Minibinder replacements against Selaginella ureidoglycolate hydrolase

The target was ureidoglycolate hydrolase from Selaginella moellendorffii, or possibly one domain of it.

Target sequence: MRAVPITEENFRPFGQLLGKIGDGCEYGSGDAQLNLANGIPRFYLMELRKTGLRFKRITHHARVTQCLGSVGAHPWYMAVSLPSIVDPSSQHEGAVRSNAGGHYYLPPSHASVQVFKIDGPRFIKLNEGTWHAGPLFGDRDSMVFYNLELSDTNVVDHTTHVFEDDVLIED

Starting binder, 81 residues: GVTMENVMEFAQFLLKEFSDEDDEEKRKKFKFMQKQAKLMKRAGQDTPEKLYEFMKRYSEHFFPDNFSEEKFKKEFEKLFG

The target site lay mostly on loops (Ala37 to Ile40, Arg63, Asn99 to Gly101, Ser151 and Asp152), with Arg97 on a strand and Val155 and Val156 in a helix. All structures and outcomes here were predicted by computation, and none was measured. Each trial made one replacement in the binder and was compared with the parent sequence, the best design up to that point.

Trial 1. Gln36 to Asn shortened an amide side chain in helix 2 of the starting binder, which had no reliable placement on the target. The modelled interface deteriorated, and the parent sequence was kept. The variant was also unplaced, so no contacts could explain the difference.

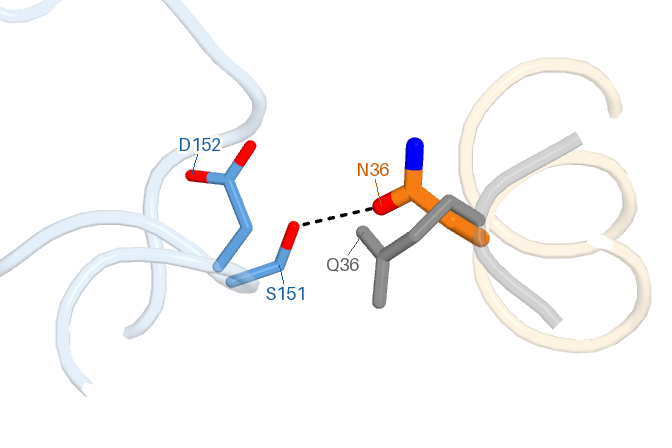
Gln36 to Asn near target Ser151 and Asp152, with the old side chain gray, the new one orange and target residues blue. Each close-up shows one of several predicted models, with close polar atoms joined by dashes; the text follows the consensus of the predictions, so the two can differ.

Trial 2. His61 to Val changed helix 3, where the histidine had no dependable contacts. The modelled interface improved greatly, and this became the parent sequence. The binder now docked, with Val61 against target Ala100, Gly101 and Val156. A compact nonpolar side chain probably suited this patch of small, mostly nonpolar residues.

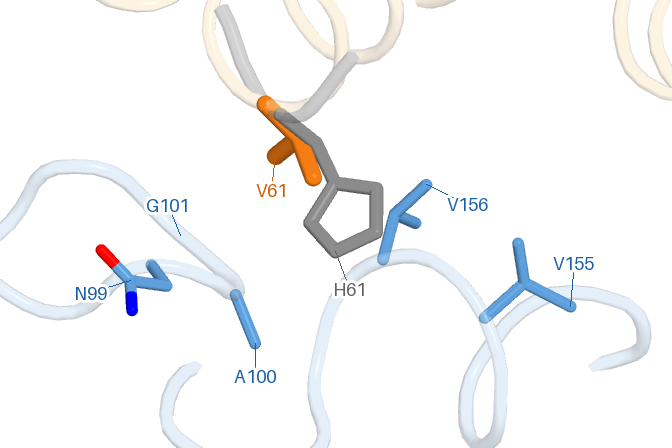
His61 to Val, with target Asn99, Ala100, Gly101, Val155 and Val156.

Trial 3. Gln36 to Glu put a charge on a side chain that now hydrogen-bonded to target Ser151. It was expected to hurt badly and was dropped. No credible docking remained. Repulsion from nearby target Asp152 may have been more than this particular parent could tolerate.

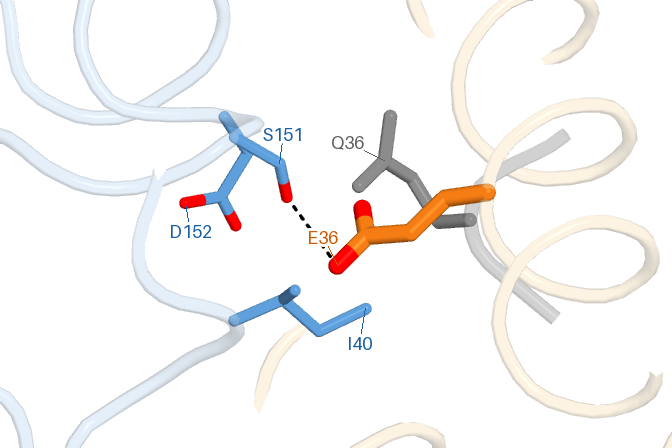
Gln36 to Glu, with target Ile40, Ser151 and Asp152.

Trial 4. Phe62 to Val replaced a helix 3 ring that rested on target Val155 and Val156. The modelled interface deteriorated sharply, so Phe62 stayed. The binder lost its defined placement, perhaps because valine, although nonpolar, was too short to cover the pair.

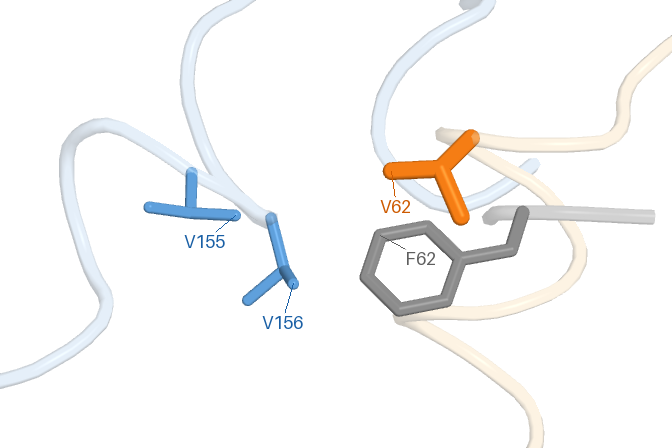
Phe62 to Val, with target Val155 and Val156.

Trial 5. Phe62 to His set a smaller, polar ring against the same two target valines. This was expected to hurt severely and was discarded. Docking again became uncertain, suggesting that a ring alone was insufficient and that size and hydrophobicity mattered.

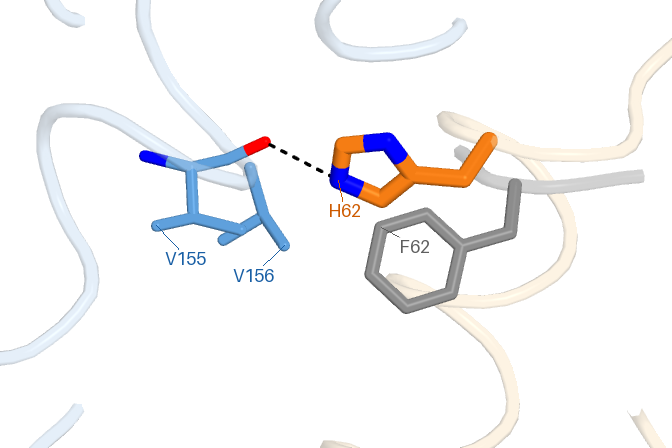
Phe62 to His, with target Val155 and Val156.

Trial 6. Arg57 to Lys altered a helix 3 residue that lay against target Arg63, close to its like charge. The modelled interface deteriorated, and the parent sequence stood. Lys57 touched target Arg63 and Val156, hydrogen-bonded to the Asn38 backbone and formed a salt bridge with Asp152. These apparently favorable contacts did not explain the result.

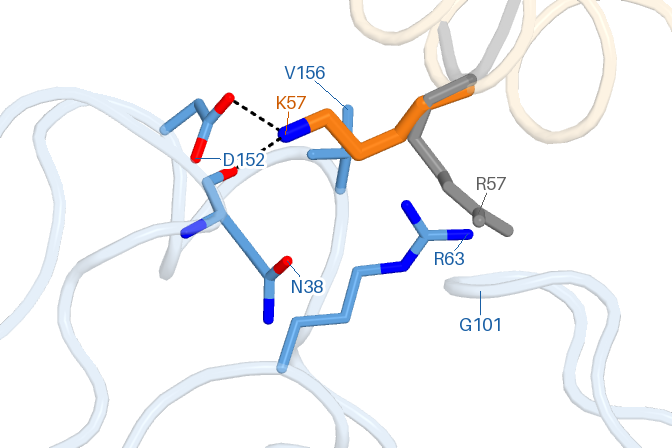
Arg57 to Lys, with target Asn38, Arg63, Gly101, Asp152 and Val156.

Trial 7. Val61 to Asp introduced a carboxylate where valine met target Ala100, Gly101 and Val156. A large deterioration of the modelled interface followed, and Val61 was retained. The binder no longer docked convincingly, probably because burying a charge without a partner cost too much.

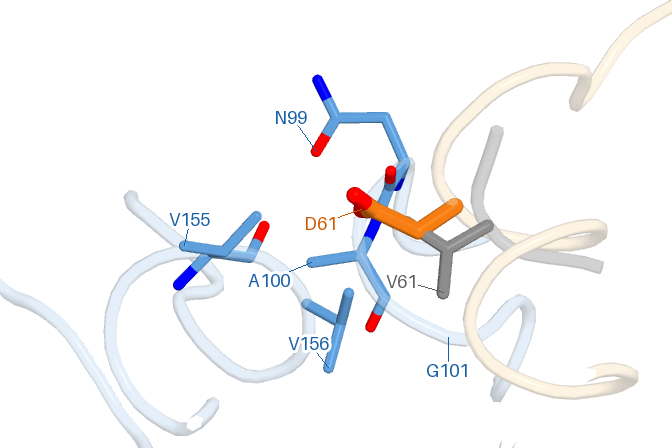
Val61 to Asp, with target Asn99, Ala100, Gly101, Val155 and Val156.

Trial 8. Phe54 to Thr removed a helix 3 ring that leaned on target Asn38 and Gly39. The replacement was expected to help and entered the parent sequence. Thr54 made no consistent target contact, but binder Arg57 gained a hydrogen bond to the backbone of target Val156. Removing bulk may have let the helix settle more comfortably.

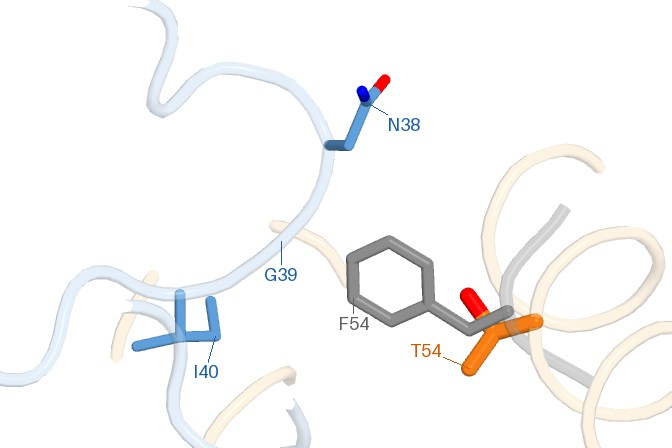
Phe54 to Thr, with target Asn38, Gly39 and Ile40.

Trial 9. Arg57 to Leu took the charge from a residue that touched target Arg63 and Val156 and bonded to the latter's backbone. The modelled interface was about the same, so Arg57 stayed. Leucine kept both packing contacts. Losing the hydrogen bond may have been offset by relief of the repulsion from Arg63.

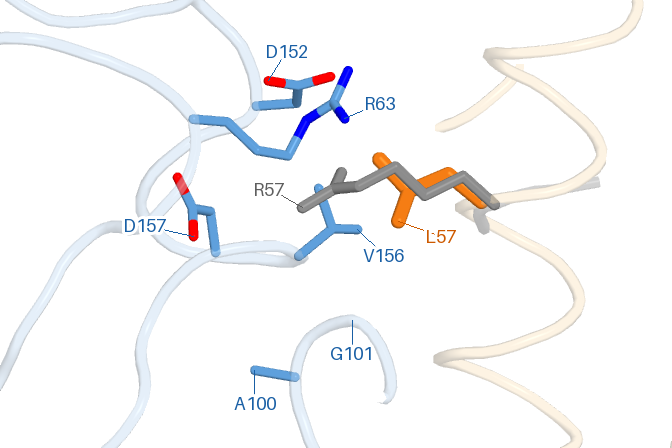
Arg57 to Leu, with target Arg63, Ala100, Gly101, Asp152, Val156 and Asp157.

Trial 10. Leu39 to Ser shrank a helix 2 residue that grazed target Ile40 and Ser151. It was expected neither to help nor to hurt and was not adopted. Serine still brushed Ile40, and such marginal contact probably contributed little either way.

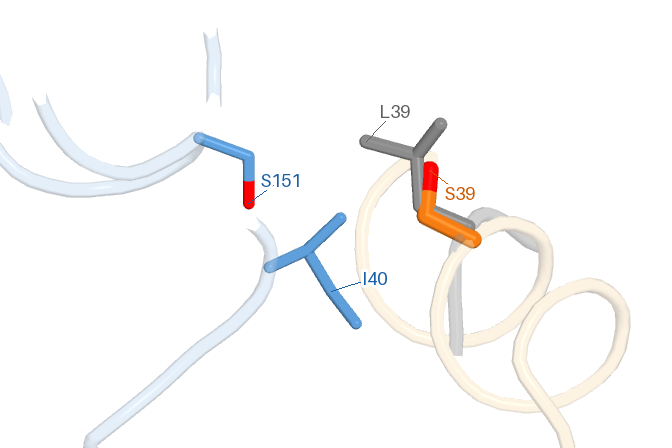
Leu39 to Ser, with target Ile40 and Ser151.

Trial 11. Phe62 to Tyr added a hydroxyl to the ring covering target Val155 and Val156. The modelled interface deteriorated greatly, leaving the parent sequence in place. Tyr62 reached Val155 but lost Val156. The hydroxyl presumably fitted poorly, consistent with a need for a large, wholly nonpolar side chain.

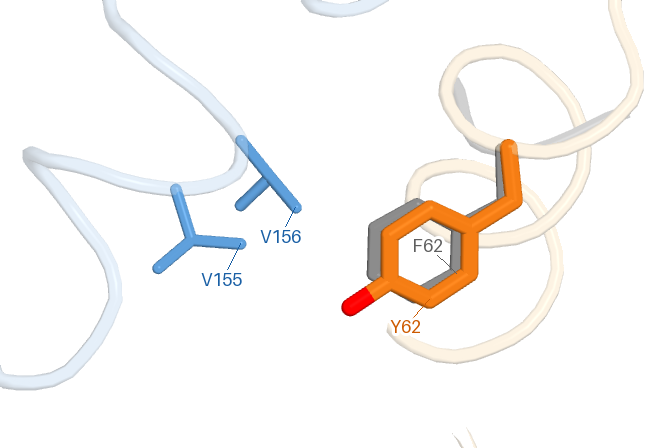
Phe62 to Tyr, with target Val155 and Val156.

Trial 12. Gln45 to Glu charged a binder loop residue lying against target Ile40. The modelled interface held roughly level, and Gln45 was kept. Glutamate preserved the contact, probably through its similar shape. Binder Arg57 traded its backbone bond to target Val156 for a salt bridge with Asp152, without evident benefit.

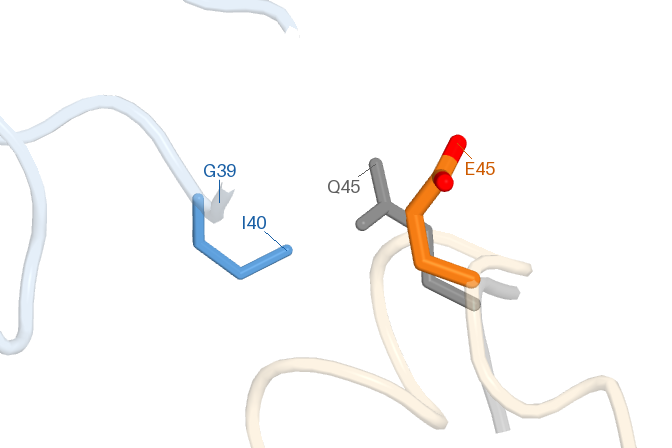
Gln45 to Glu, with target Gly39 and Ile40.

Trial 13. Val61 to His restored the starting residue where valine now contacted target Ala100 and Val156. The reversal was expected to hurt and was not carried forward. This time the binder stayed docked, with His61 touching target Ala100, Val155 and Val156 and hydrogen-bonding to the Asn99 and Val155 backbones. Binder Arg57 again switched to target Asp152. The new bonds may not have repaid the cost of burying a larger, polar ring.

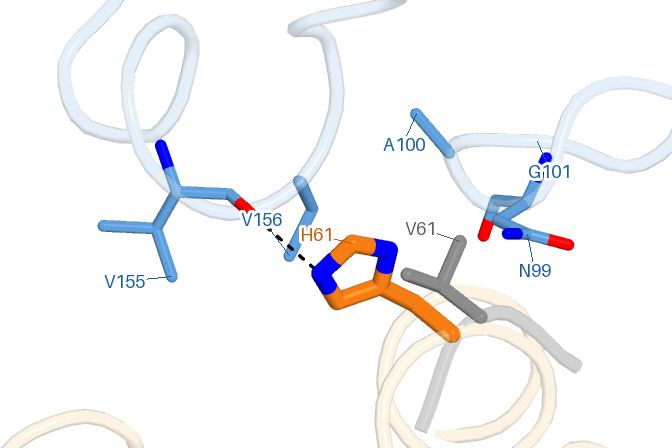
Val61 to His, with target Asn99, Ala100, Gly101, Val155 and Val156.

Trial 14. Gln36 to Glu was repeated, now with Thr54 present and the glutamine touching and hydrogen-bonding to target Ser151. The modelled interface improved, giving a new parent sequence. Glu36 kept those contacts and also met target Asp152, despite their like charges. Binder Arg57 exchanged its bond to target Val156 for a salt bridge with Asp152, which may have eased the repulsion, although that switch had not sufficed in other trials. Only position 54 distinguished this parent from that of trial 3, so the predicted effect of Glu36 depended on it.

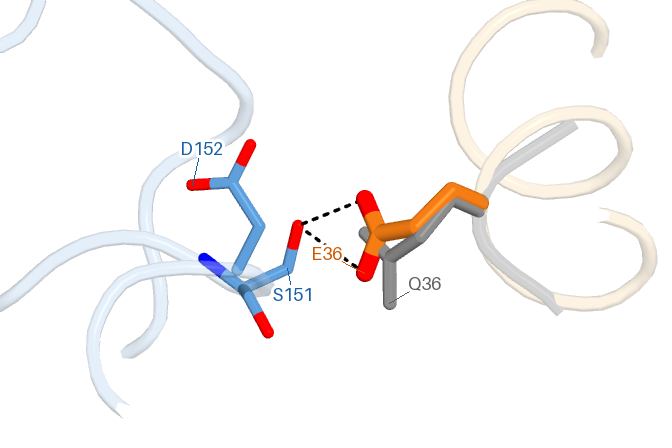
Gln36 to Glu, with target Ser151 and Asp152.

Trial 15. Tyr58 to Gln replaced a helix 3 ring that hydrogen-bonded to target Asp152 and lay against both it and Val156. This was expected to hurt, and Tyr58 remained. Gln58 only skimmed Val156. Binder Phe32 also lost target Val156, while binder Glu36 and Arg57 lost their packing and salt bridge, respectively, with target Asp152. The tyrosine probably organized its neighbors as well as making its own contacts.

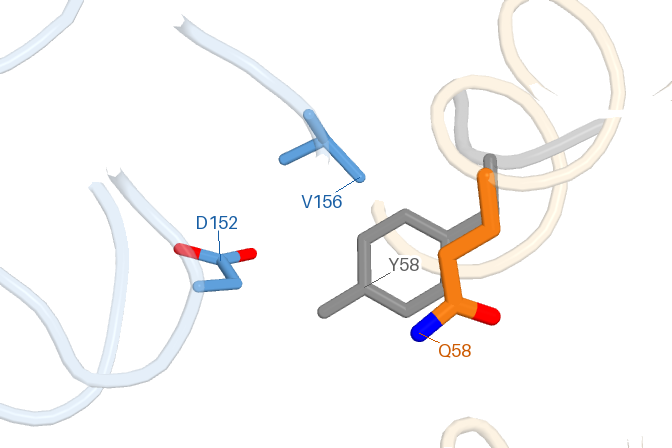
Tyr58 to Gln, with target Asp152 and Val156.

Trial 16. Val2 to Ile enlarged a loop residue near the binder's N terminus that had no lasting target contact. The modelled interface was essentially unchanged, as was the parent sequence. Isoleucine likewise stayed clear of the target, which likely explained the indifference.

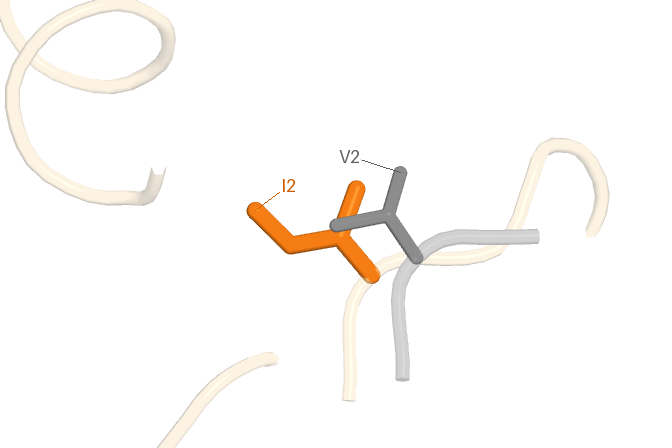
Val2 to Ile, with no target residue close enough to draw.

Trial 17. Glu9 to Lys reversed a charge in helix 1, at a position without stable target contact. No appreciable help or harm was expected, and it was not adopted. Lys9 gained no partner and was probably too distant to matter.

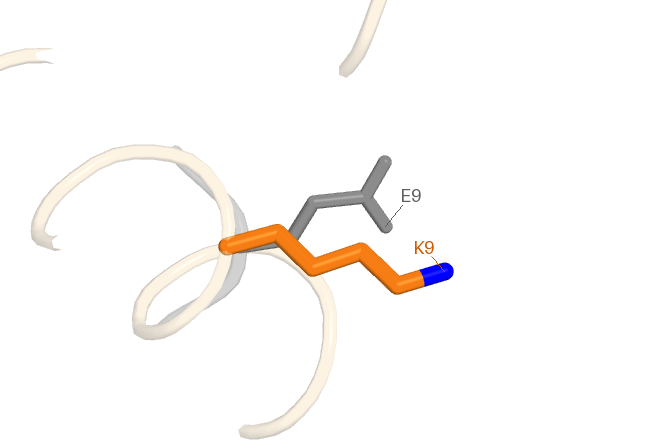
Glu9 to Lys, with no target residue close enough to draw.

The best design came from trial 14 and combined His61 to Val, Phe54 to Thr and Gln36 to Glu. Its modelled interface was confident and far better than that of the starting binder.

Final sequence: GVTMENVMEFAQFLLKEFSDEDDEEKRKKFKFMQKEAKLMKRAGQDTPEKLYETMKRYSEVFFPDNFSEEKFKKEFEKLFG

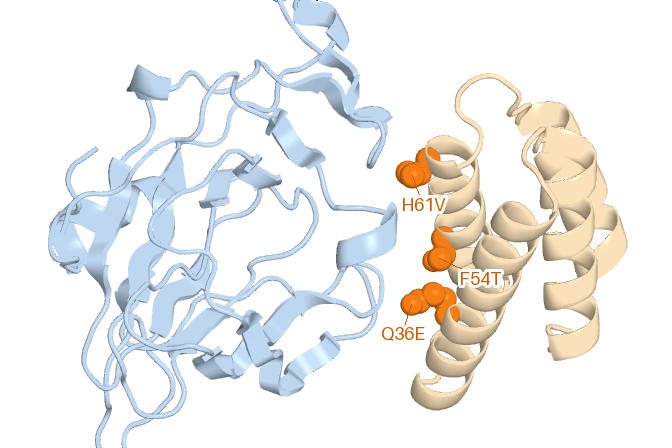
The whole final complex, with the target pale blue, the binder pale orange and side chains that differ from the start as orange spheres.

The predictions favored nonpolar cover for target Val155 and Val156. That meant phenylalanine at binder position 62, supported by Phe32, which also touched target Asp152 but was never varied. At binder position 61 they favored a compact hydrophobe such as valine against target Ala100, Gly101 and Val156. Beside this patch, they favored binder Tyr58 for combining a packing surface with a hydrogen bond to target Asp152. Binder Glu36 was preferred as the partner of target Ser151, but only once the small Thr54 had replaced phenylalanine.

Binder position 57, beside target Arg63, accepted arginine or leucine, while lysine fared worse in an earlier parent. The binder's contacts with target Ile40, at positions 39 and 45, tolerated the replacements tried. The predictions argued against smaller or more polar residues at 62, charge or a polar ring at 61, losing the tyrosine at 58, and a bulky ring at 54, especially alongside Glu36. Additional hydrogen bonds or salt bridges did not by themselves signal a better modelled interface.